# Fitting a nanobody to a UPF0033 domain

The surface this nanobody covers is mostly helical, with a proline-bearing loop beside it. It offers nonpolar side chains, including valine and phenylalanine, alongside charged arginine and aspartate. It belongs to our target, a UPF0033 domain-containing protein from unclassified Candidatus Rokubacteria.

Target sequence: MVSAAHRTLDCRDRLCPGPVVEVSKAMRTLGLNEVLEVLATDPGFVPDIQAFSKRTGHALLAVESLDDGFRALIRRGQ

Starting nanobody: QVQLQESGGGLVQAGGSLRLSCAASGNDDDLYLMGWYRQAPGKEREFVAAILWDGGAVYADSVKGRFTISRDNAKNTVYLQMNSLKPEDTAVYYCASIFFDYWGQGTQVTVSS

A model of the two together, with the target as the first chain:
Amino acid sequence: MVSAAHRTLDCRDRLCPGPVVEVSKAMRTLGLNEVLEVLATDPGFVPDIQAFSKRTGHALLAVESLDDGFRALIRRGQ
Amino acid sequence: QVQLQESGGGLVQAGGSLRLSCAASGNDDDLYLMGWYRQAPGKEREFVAAILWDGGAVYADSVKGRFTISRDNAKNTVYLQMNSLKPEDTAVYYCASIFFDYWGQGTQVTVSS
């Protein structure tokens, strides 16, 4: 199970695109191949984090729906 | 590489308005999430506003209701309309390509009381 996130970023209750602004900042603090866990509640987070991964090349390892939000794991690729 | 060039800064009286522009050149992938940050003397650079390619926007609480971010994708230009300016808005304003941490050189905005 990929549960070894190196950091967790809590973006619950933030409106999009706010969460991916914070993800972009947090990703720069990680080392190469380190994993960021992101928690969010705005449904717009899912397409935003997918766009972030696609355009930056950071690997989106998982996106899970939770009872009241979303959890994503992103590995820094560059 | 993306290149960002801000313009539209200047001196304005409190209560006045300014419109900043950010001309961008480069790969469209670098322009997906654009934004404005500002830095006042002796302070850290702070977030002002961001806008997605499709127009979805977010604002810092300190500017919400007074500033509007917009973009013209045909011109690869991002705008910041600043209304009801206050002396605490005095800063160098930077345009940014947020996903990639690219920044312009900045434009000075000075709001006199």
């Amino acid at each position: 199970m990929v549960s070894a996130a190196h950091r967790t970023l809590d973006c619950r209750d933030r409106l999009c695109p706010g969460p991916v602004v914070e993800v972009s900042k947090a990703m720069r603090t990680l080392g190469l191949n380190e994993v960021l866990e992101v928690l969010a509640t705005d449904p717009g987070f899912v397409p935003d984090i997918q766009a972030f991964s696609k355009r930056t090349g950071h690997a989106l390892l998982a996106v899970e729906s939770l009872d009241d939000g979303f959890r994503a794991l992103i590995r820094r690729g560059q | 590489q993306v290149q960002l060039q801000e313009s539209g800064g200047g001196l304005v009286q409190a209560g006045g308005s300014l419109r900043l522009s950010c001309a961008a050149s480069g790969n469209d992938d670098d322009l997906y999430l654009m934004g404005w940050y500002r830095q006042a003397p002796g302070k850290e650079r702070e977030f002002v506003a961001a806008i997605l390619w499709d127009g979805g926007a977010v604002y810092a609480d300190s500017v919400k209701g007074r500033f509007t971010i917009s973009r013209d994708n045909a011109k690869n230009t991002v705008y910041l309309q600043m209304n009801s300016l206050k002396p605490e808005d005095t800063a160098v304003y930077y345009c940014a390509s947020i996903f990639f941490d690219y920044w312009g050189q900045g434009t000075q905005v000075t709001v006199s009381s």

All structures and binding outcomes here come from evaluating computed interfaces, and none is measured. Residues are numbered sequentially along each chain, without an antibody numbering scheme.

At the start, the binder's CDR2 loop lies against target Pro17, Gly18 and Asp48. CDR3 reaches across the helices, from target Val20, Val21 and Arg28 to Phe52, Arg55 and Thr56, while CDR1 and the framework add contacts. Each trial makes one or more swaps in the current lead, the best design so far.

## CDR2 and the middle of CDR3

Trial 1 brings in p.Leu52Phe, p.Val58Asp and p.Phe99Tyr; the binder is now predicted to bind far less readily. Beforehand, binder Leu52 touches target Pro17 and Asp48, binder Val58 meets target Pro17 and Gly18, and binder Phe99 nestles among target Val20, Ala51, Phe52, Arg55 and Thr56. The variant cannot be placed reliably. Polar groups may be costly on these nonpolar patches, but no single swap can be blamed.

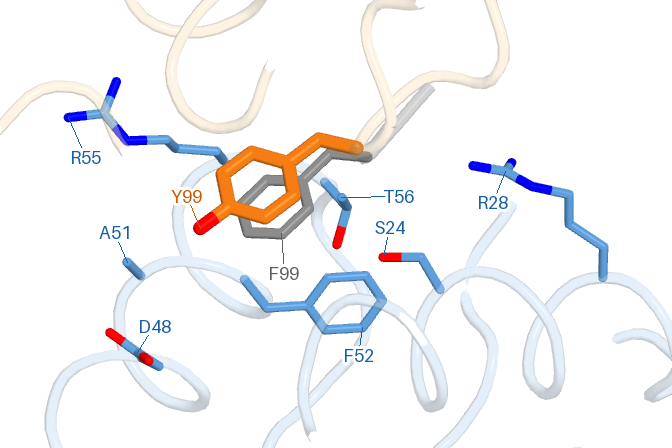
The p.Phe99Tyr swap, laid onto the earlier pose near target Ala51, Phe52 and Arg55, with the old side chain gray, the new one orange and target residues blue. Dashes in these pictures mark polar contacts in a single prediction; the discussion ignores those that don't recur across predictions.

Swap in p.Leu52Tyr, p.Ala57Val and p.Ile98Thr for trial 2, and the nanobody ends up a much weaker predicted binder. Its original Ala57 only grazes target Cys16 and Pro17, while its Ile98 rests on target Val21. Threonine offers less nonpolar surface, though without a dependable pose that explanation is a guess.

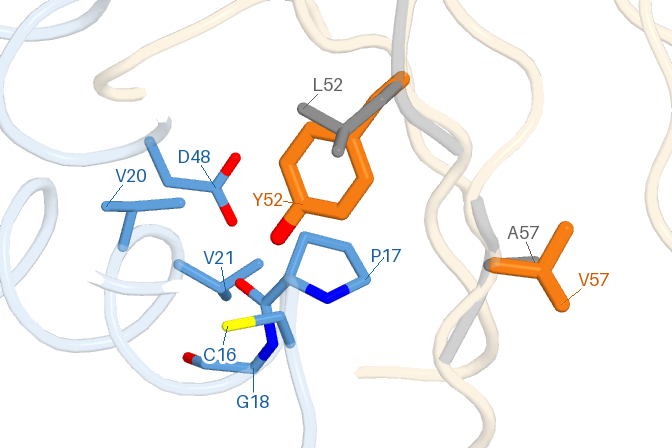
The p.Leu52Tyr and p.Ala57Val swaps, overlaid on the earlier pose beside target Cys16, Pro17 and Asp48.

If the binder takes p.Leu52Tyr, p.Val58Asn and p.Phe99Leu, as in trial 3, it is expected to bind far less strongly. No trustworthy complex emerges. The swaps disturb both the CDR2 contacts around target Pro17 and the ring against target Phe52, so their effects cannot be separated.

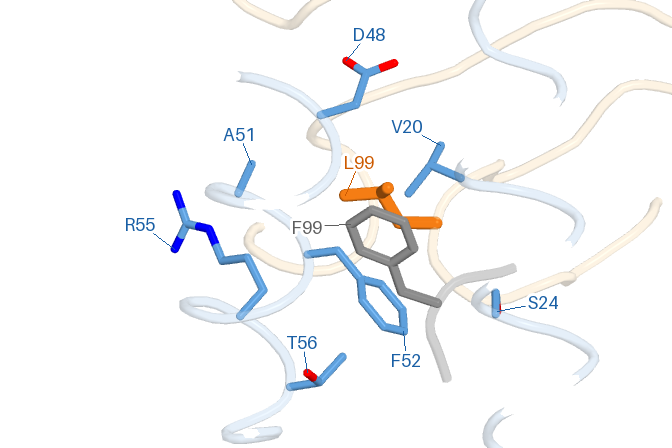
The p.Phe99Leu swap among target Val20, Ala51, Phe52 and Arg55.

According to the structural model, p.Phe99Met alone in trial 4 greatly decreases binding. The variant has no convincing placement. Methionine is hydrophobic but flexible, which suggests that the site around target Val20 and Phe52 needs the shape of a flat ring as well as its greasiness.

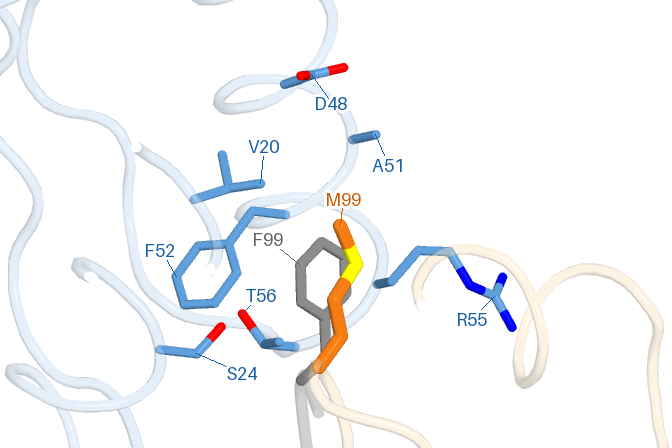
The p.Phe99Met swap beside target Val20, Phe52 and Thr56.

As for p.Ile98Leu in trial 5, the binder ends up with worse predicted binding. Both side chains lean on target Val21, so the contacts do not explain the loss. The starting design is still the current lead.

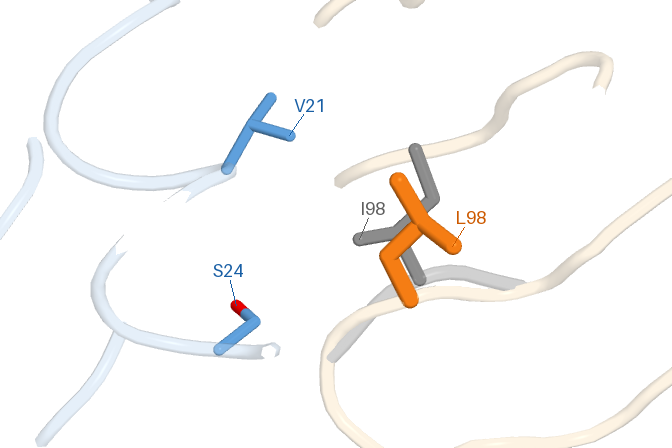
The p.Ile98Leu swap next to target Val21 and Ser24.

## Around target Asp48 and Pro17

Trial 6 examines p.Leu52Tyr, p.Trp53Leu and p.Tyr102Arg, and the result is a large predicted gain over the current lead. Binder Tyr52 keeps leucine's contact with target Asp48 and adds a hydrogen bond, a natural role for a hydroxyl near a carboxylate. Binder position 53 has no lasting contact before or after, and Arg102, replacing an unengaged tyrosine, brings a like charge near target Arg28.

Elsewhere, binder Asp29 reaches target Arg55, and the backbone of binder Ile98 hydrogen-bonds to target Ser24. Binder Phe47 moves from target Val21 to Pro17, while binder Leu33 loosens from both. The new hydrogen bonds plausibly help, but Tyr52 also appears in the losing trials 2 and 3, so credit belongs to the set. All three swaps carry forward.

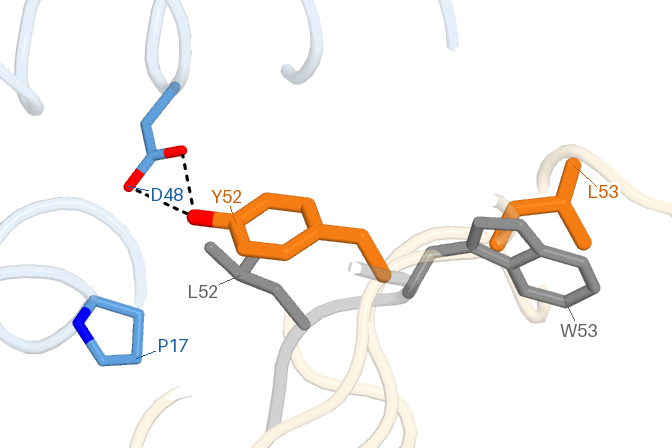
The p.Leu52Tyr and p.Trp53Leu swaps with target Pro17 and Asp48.

Trial 7 introduces p.Leu33Ile, p.Val58Trp and p.Ile98Met; the modelled binder now binds far less readily. Its Ile33 settles against target Pro17, its Trp58 spreads beyond that proline to target Arg14 and Gly18, and its Asp30 gains a salt bridge with target Arg55. However, binder Met98 loses target Val21 while keeping the backbone hydrogen bond, and binder Asp29, Phe47 and Asp101 let go of target Arg55, Pro17 and Ser24, respectively. The new contacts apparently fail to repay those lost.

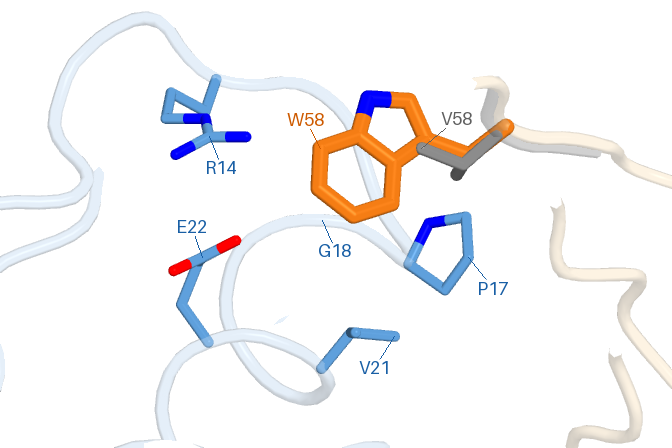
The p.Val58Trp swap near target Arg14, Pro17 and Gly18, with the old binder laid onto the new pose.

## The site around target Phe52

Put in p.Phe99Gly for trial 8, and the prediction is a much weaker binder. Glycine removes the whole side chain that meets target Val20, Ala51, Phe52 and Arg55, and may also loosen CDR3. No reliable pose remains.

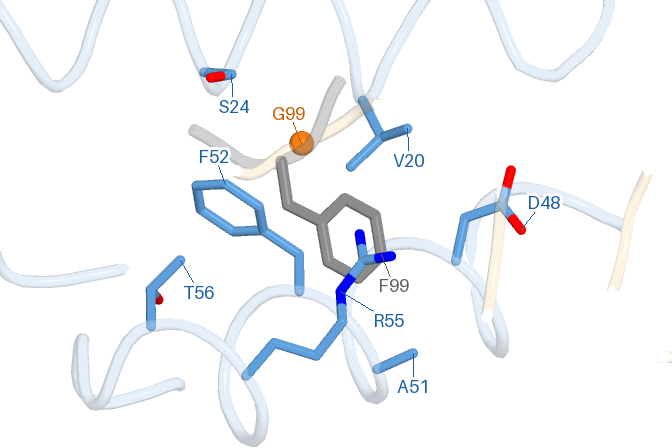
The p.Phe99Gly swap amid target Val20, Ala51, Phe52 and Arg55.

If the binder instead receives p.Phe99Trp in trial 9, it is expected to bind far less strongly. Its placement is again uncertain. Tryptophan is aromatic but bulkier, so the likeliest reading is that this site is sensitive to size and shape, with phenylalanine the best match tried.

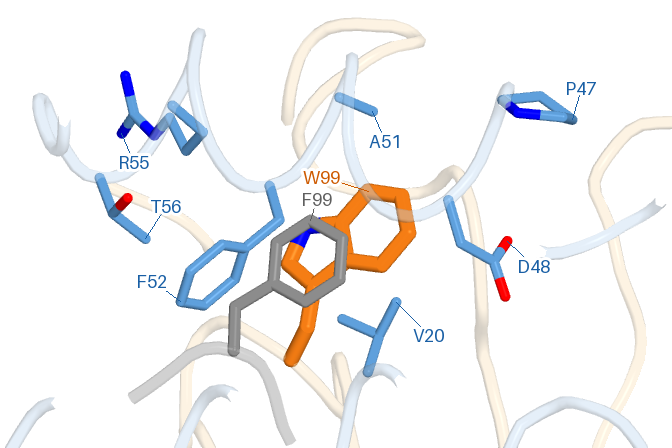
The p.Phe99Trp swap near target Pro47, Asp48, Phe52 and Arg55.

## The loop at target Cys16

In the structural model, trial 10's p.Val58Leu increases binding. Binder Val58 touches target Pro17, whereas the longer leucine also reaches target Cys16. A modest nonpolar extension seems to suit this loop. That fits the losses with aspartate, asparagine and tryptophan here, although each comes with other swaps. Leu58 joins the current lead.

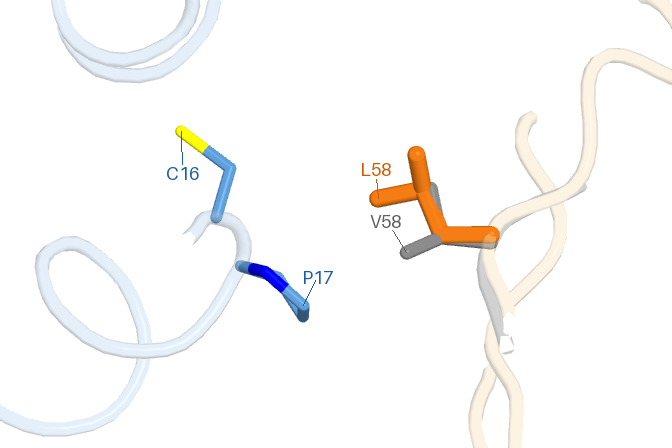
The p.Val58Leu swap against target Cys16 and Pro17.

## CDR3 along the target helices

As for trial 11, with p.Tyr32Trp, p.Phe100Tyr and p.Asp101Pro, computed binding ends up far worse. In the current lead, binder Tyr32 lies against target Ala51 and Arg55, and binder Phe100 against target Thr56. Binder Asp101 meets target Ser24 and Lys25 and forms a salt bridge with target Arg28. Proline removes that charge and constrains the backbone, but no credible pose is available to show which swap matters.

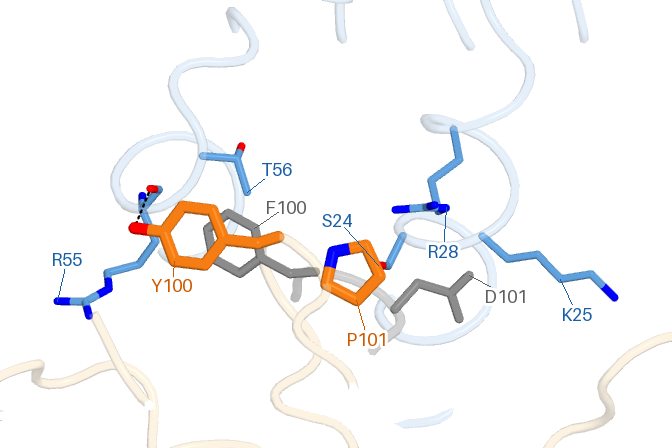
The p.Asp101Pro and p.Phe100Tyr swaps with target Lys25, Arg28 and Thr56.

Trial 12 tests p.Ala57Thr, p.Ile98Leu and p.Asp101Tyr, and the result is a predicted gain in binding. Binder Tyr101 gives up the salt bridge but stays against target Ser24, Lys25 and Arg28 and extends to Val21. Its ring may cover their nonpolar portions better than aspartate can.

Binder Leu98 preserves the contact with target Val21 and the backbone bond to target Ser24, while binder position 57 stays unengaged. Since p.Ile98Leu loses alone in trial 5, it may be a passenger or behave differently in this setting. All three swaps are kept.

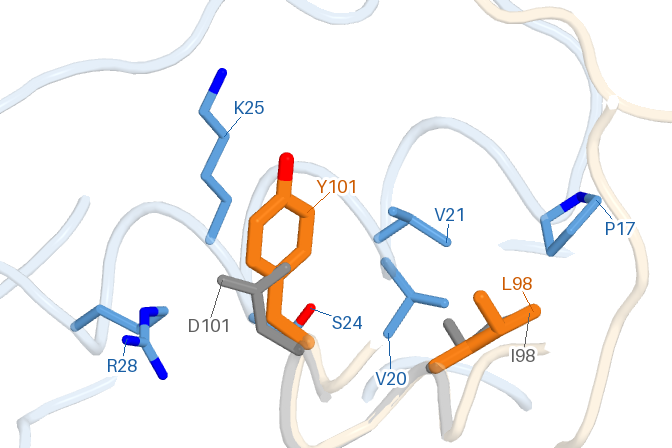
The p.Asp101Tyr and p.Ile98Leu swaps along target Val21, Ser24, Lys25 and Arg28.

Trial 13 applies p.Leu53Trp, p.Tyr101Asp and p.Arg102Tyr; the binder is now predicted to bind less readily. Its Asp101 regains the salt bridge and adds a backbone hydrogen bond to target Arg28, but does not reach target Val21. Binder Tyr102 merely brushes that arginine, and binder Trp53 makes no stable contact. Better charge pairing evidently does not guarantee a better design.

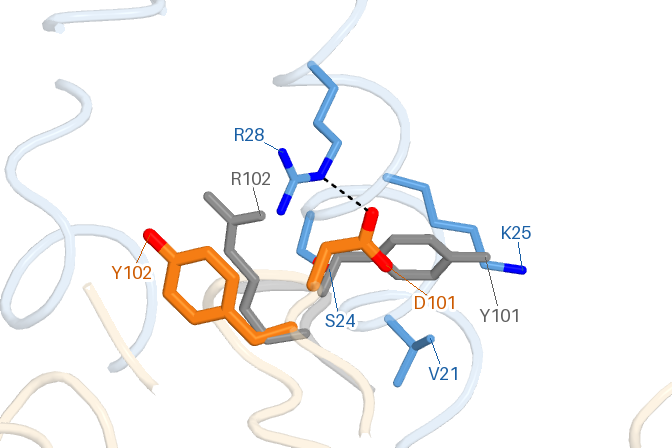
The p.Tyr101Asp and p.Arg102Tyr swaps facing target Val21, Lys25 and Arg28.

Swap in only p.Arg102Tyr for trial 14, and predicted binding ends up about level with the current lead, which stays. The like charge near target Arg28 disappears, and tyrosine finds no steady partner. This points to binder position 101 as the likelier source of trial 13's loss, though an indirect effect from position 53 remains possible.

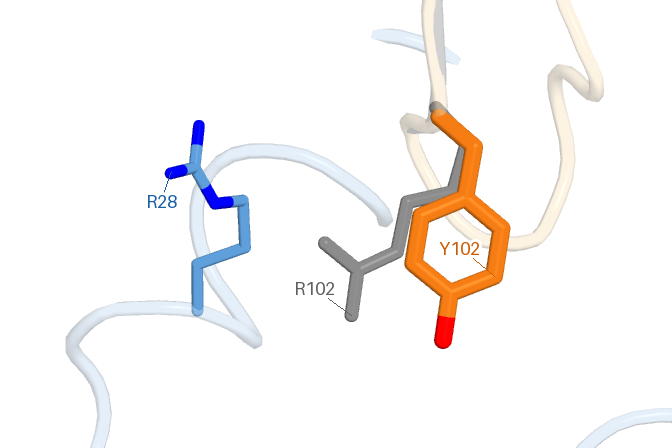
The p.Arg102Tyr swap near target Arg28.

If the binder carries p.Leu98Ile, p.Phe99Leu and p.Phe100Lys, as in trial 15, it is expected to bind much less strongly. The nanobody shifts position, its residues 98 and 100 lose their hold, and its Leu99 only skims target Leu61 and Leu73, outside the original site. Removing neighbouring rings plausibly unseats CDR3.

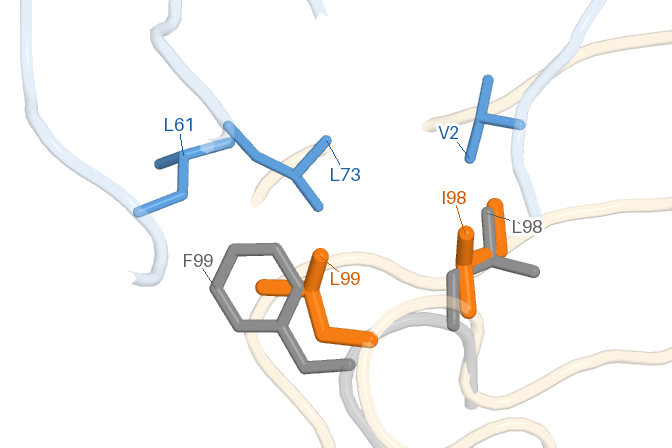
The p.Phe99Leu and p.Leu98Ile swaps with target Val2, Leu61 and Leu73, the old binder overlaid on the new pose.

According to the model, p.Tyr101Arg in trial 16 sharply decreases binding. The variant cannot be positioned with confidence. A positive side chain replaces the ring beside target Lys25 and Arg28, so repulsion is a reasonable inference, consistent with both tyrosine and aspartate being accommodated there.

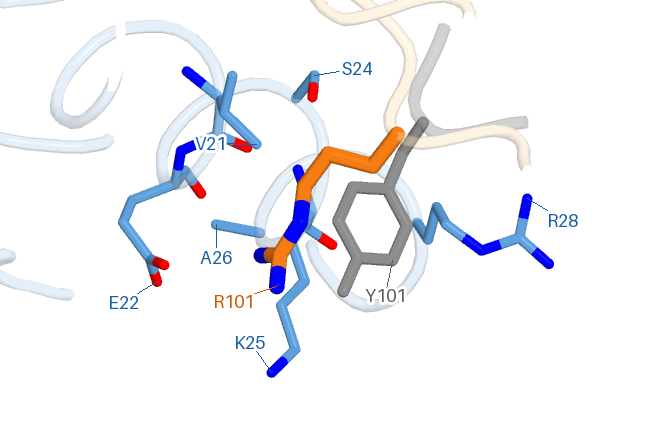
The p.Tyr101Arg swap, laid onto the earlier pose beside target Val21, Lys25 and Arg28.

## The whole interface

The best design overall comes from trial 12, with a confidently modelled interface and far better predicted binding than the start. It carries p.Leu52Tyr, p.Trp53Leu, p.Ala57Thr, p.Val58Leu, p.Ile98Leu, p.Asp101Tyr and p.Tyr102Arg.

Final sequence: QVQLQESGGGLVQAGGSLRLSCAASGNDDDLYLMGWYRQAPGKEREFVAAIYLDGGTLYADSVKGRFTISRDNAKNTVYLQMNSLKPEDTAVYYCASLFFYRWGQGTQVTVSS

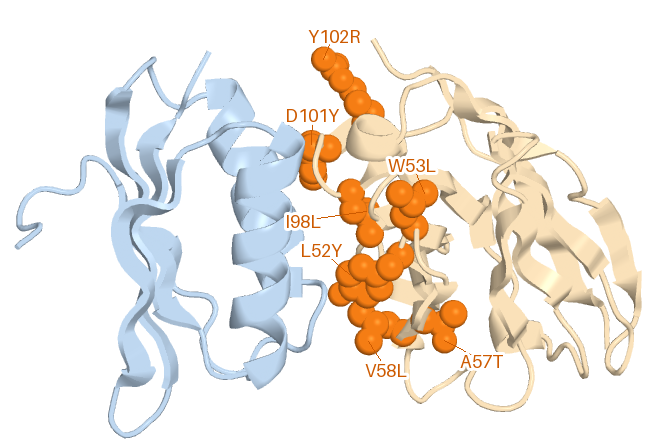
The final complex, with the target pale blue, the binder pale orange and side chains that differ from the start as orange spheres.

The predictions most clearly favor phenylalanine at binder position 99, against target Val20, Ala51, Phe52 and Arg55, and a medium nonpolar side chain, leucine, at binder position 58 over target Cys16 and Pro17. Largely from combined swaps, they also favor binder Tyr52 hydrogen-bonding to target Asp48 and binder Tyr101 lying along the target helix from Val21 to Arg28.

A branched hydrophobic residue suits binder position 98, touching target Val21 while its backbone bonds to target Ser24. Binder Asp29 and Tyr32 at target Arg55, binder Phe47 at target Pro17 and binder Phe100 at target Thr56 complete the modelled interface.

The predictions argue against replacing binder Phe99 or placing a positive charge at position 101. More tentatively, they disfavor polar or very bulky side chains at binder position 58, and swaps that give up contact with target Val21.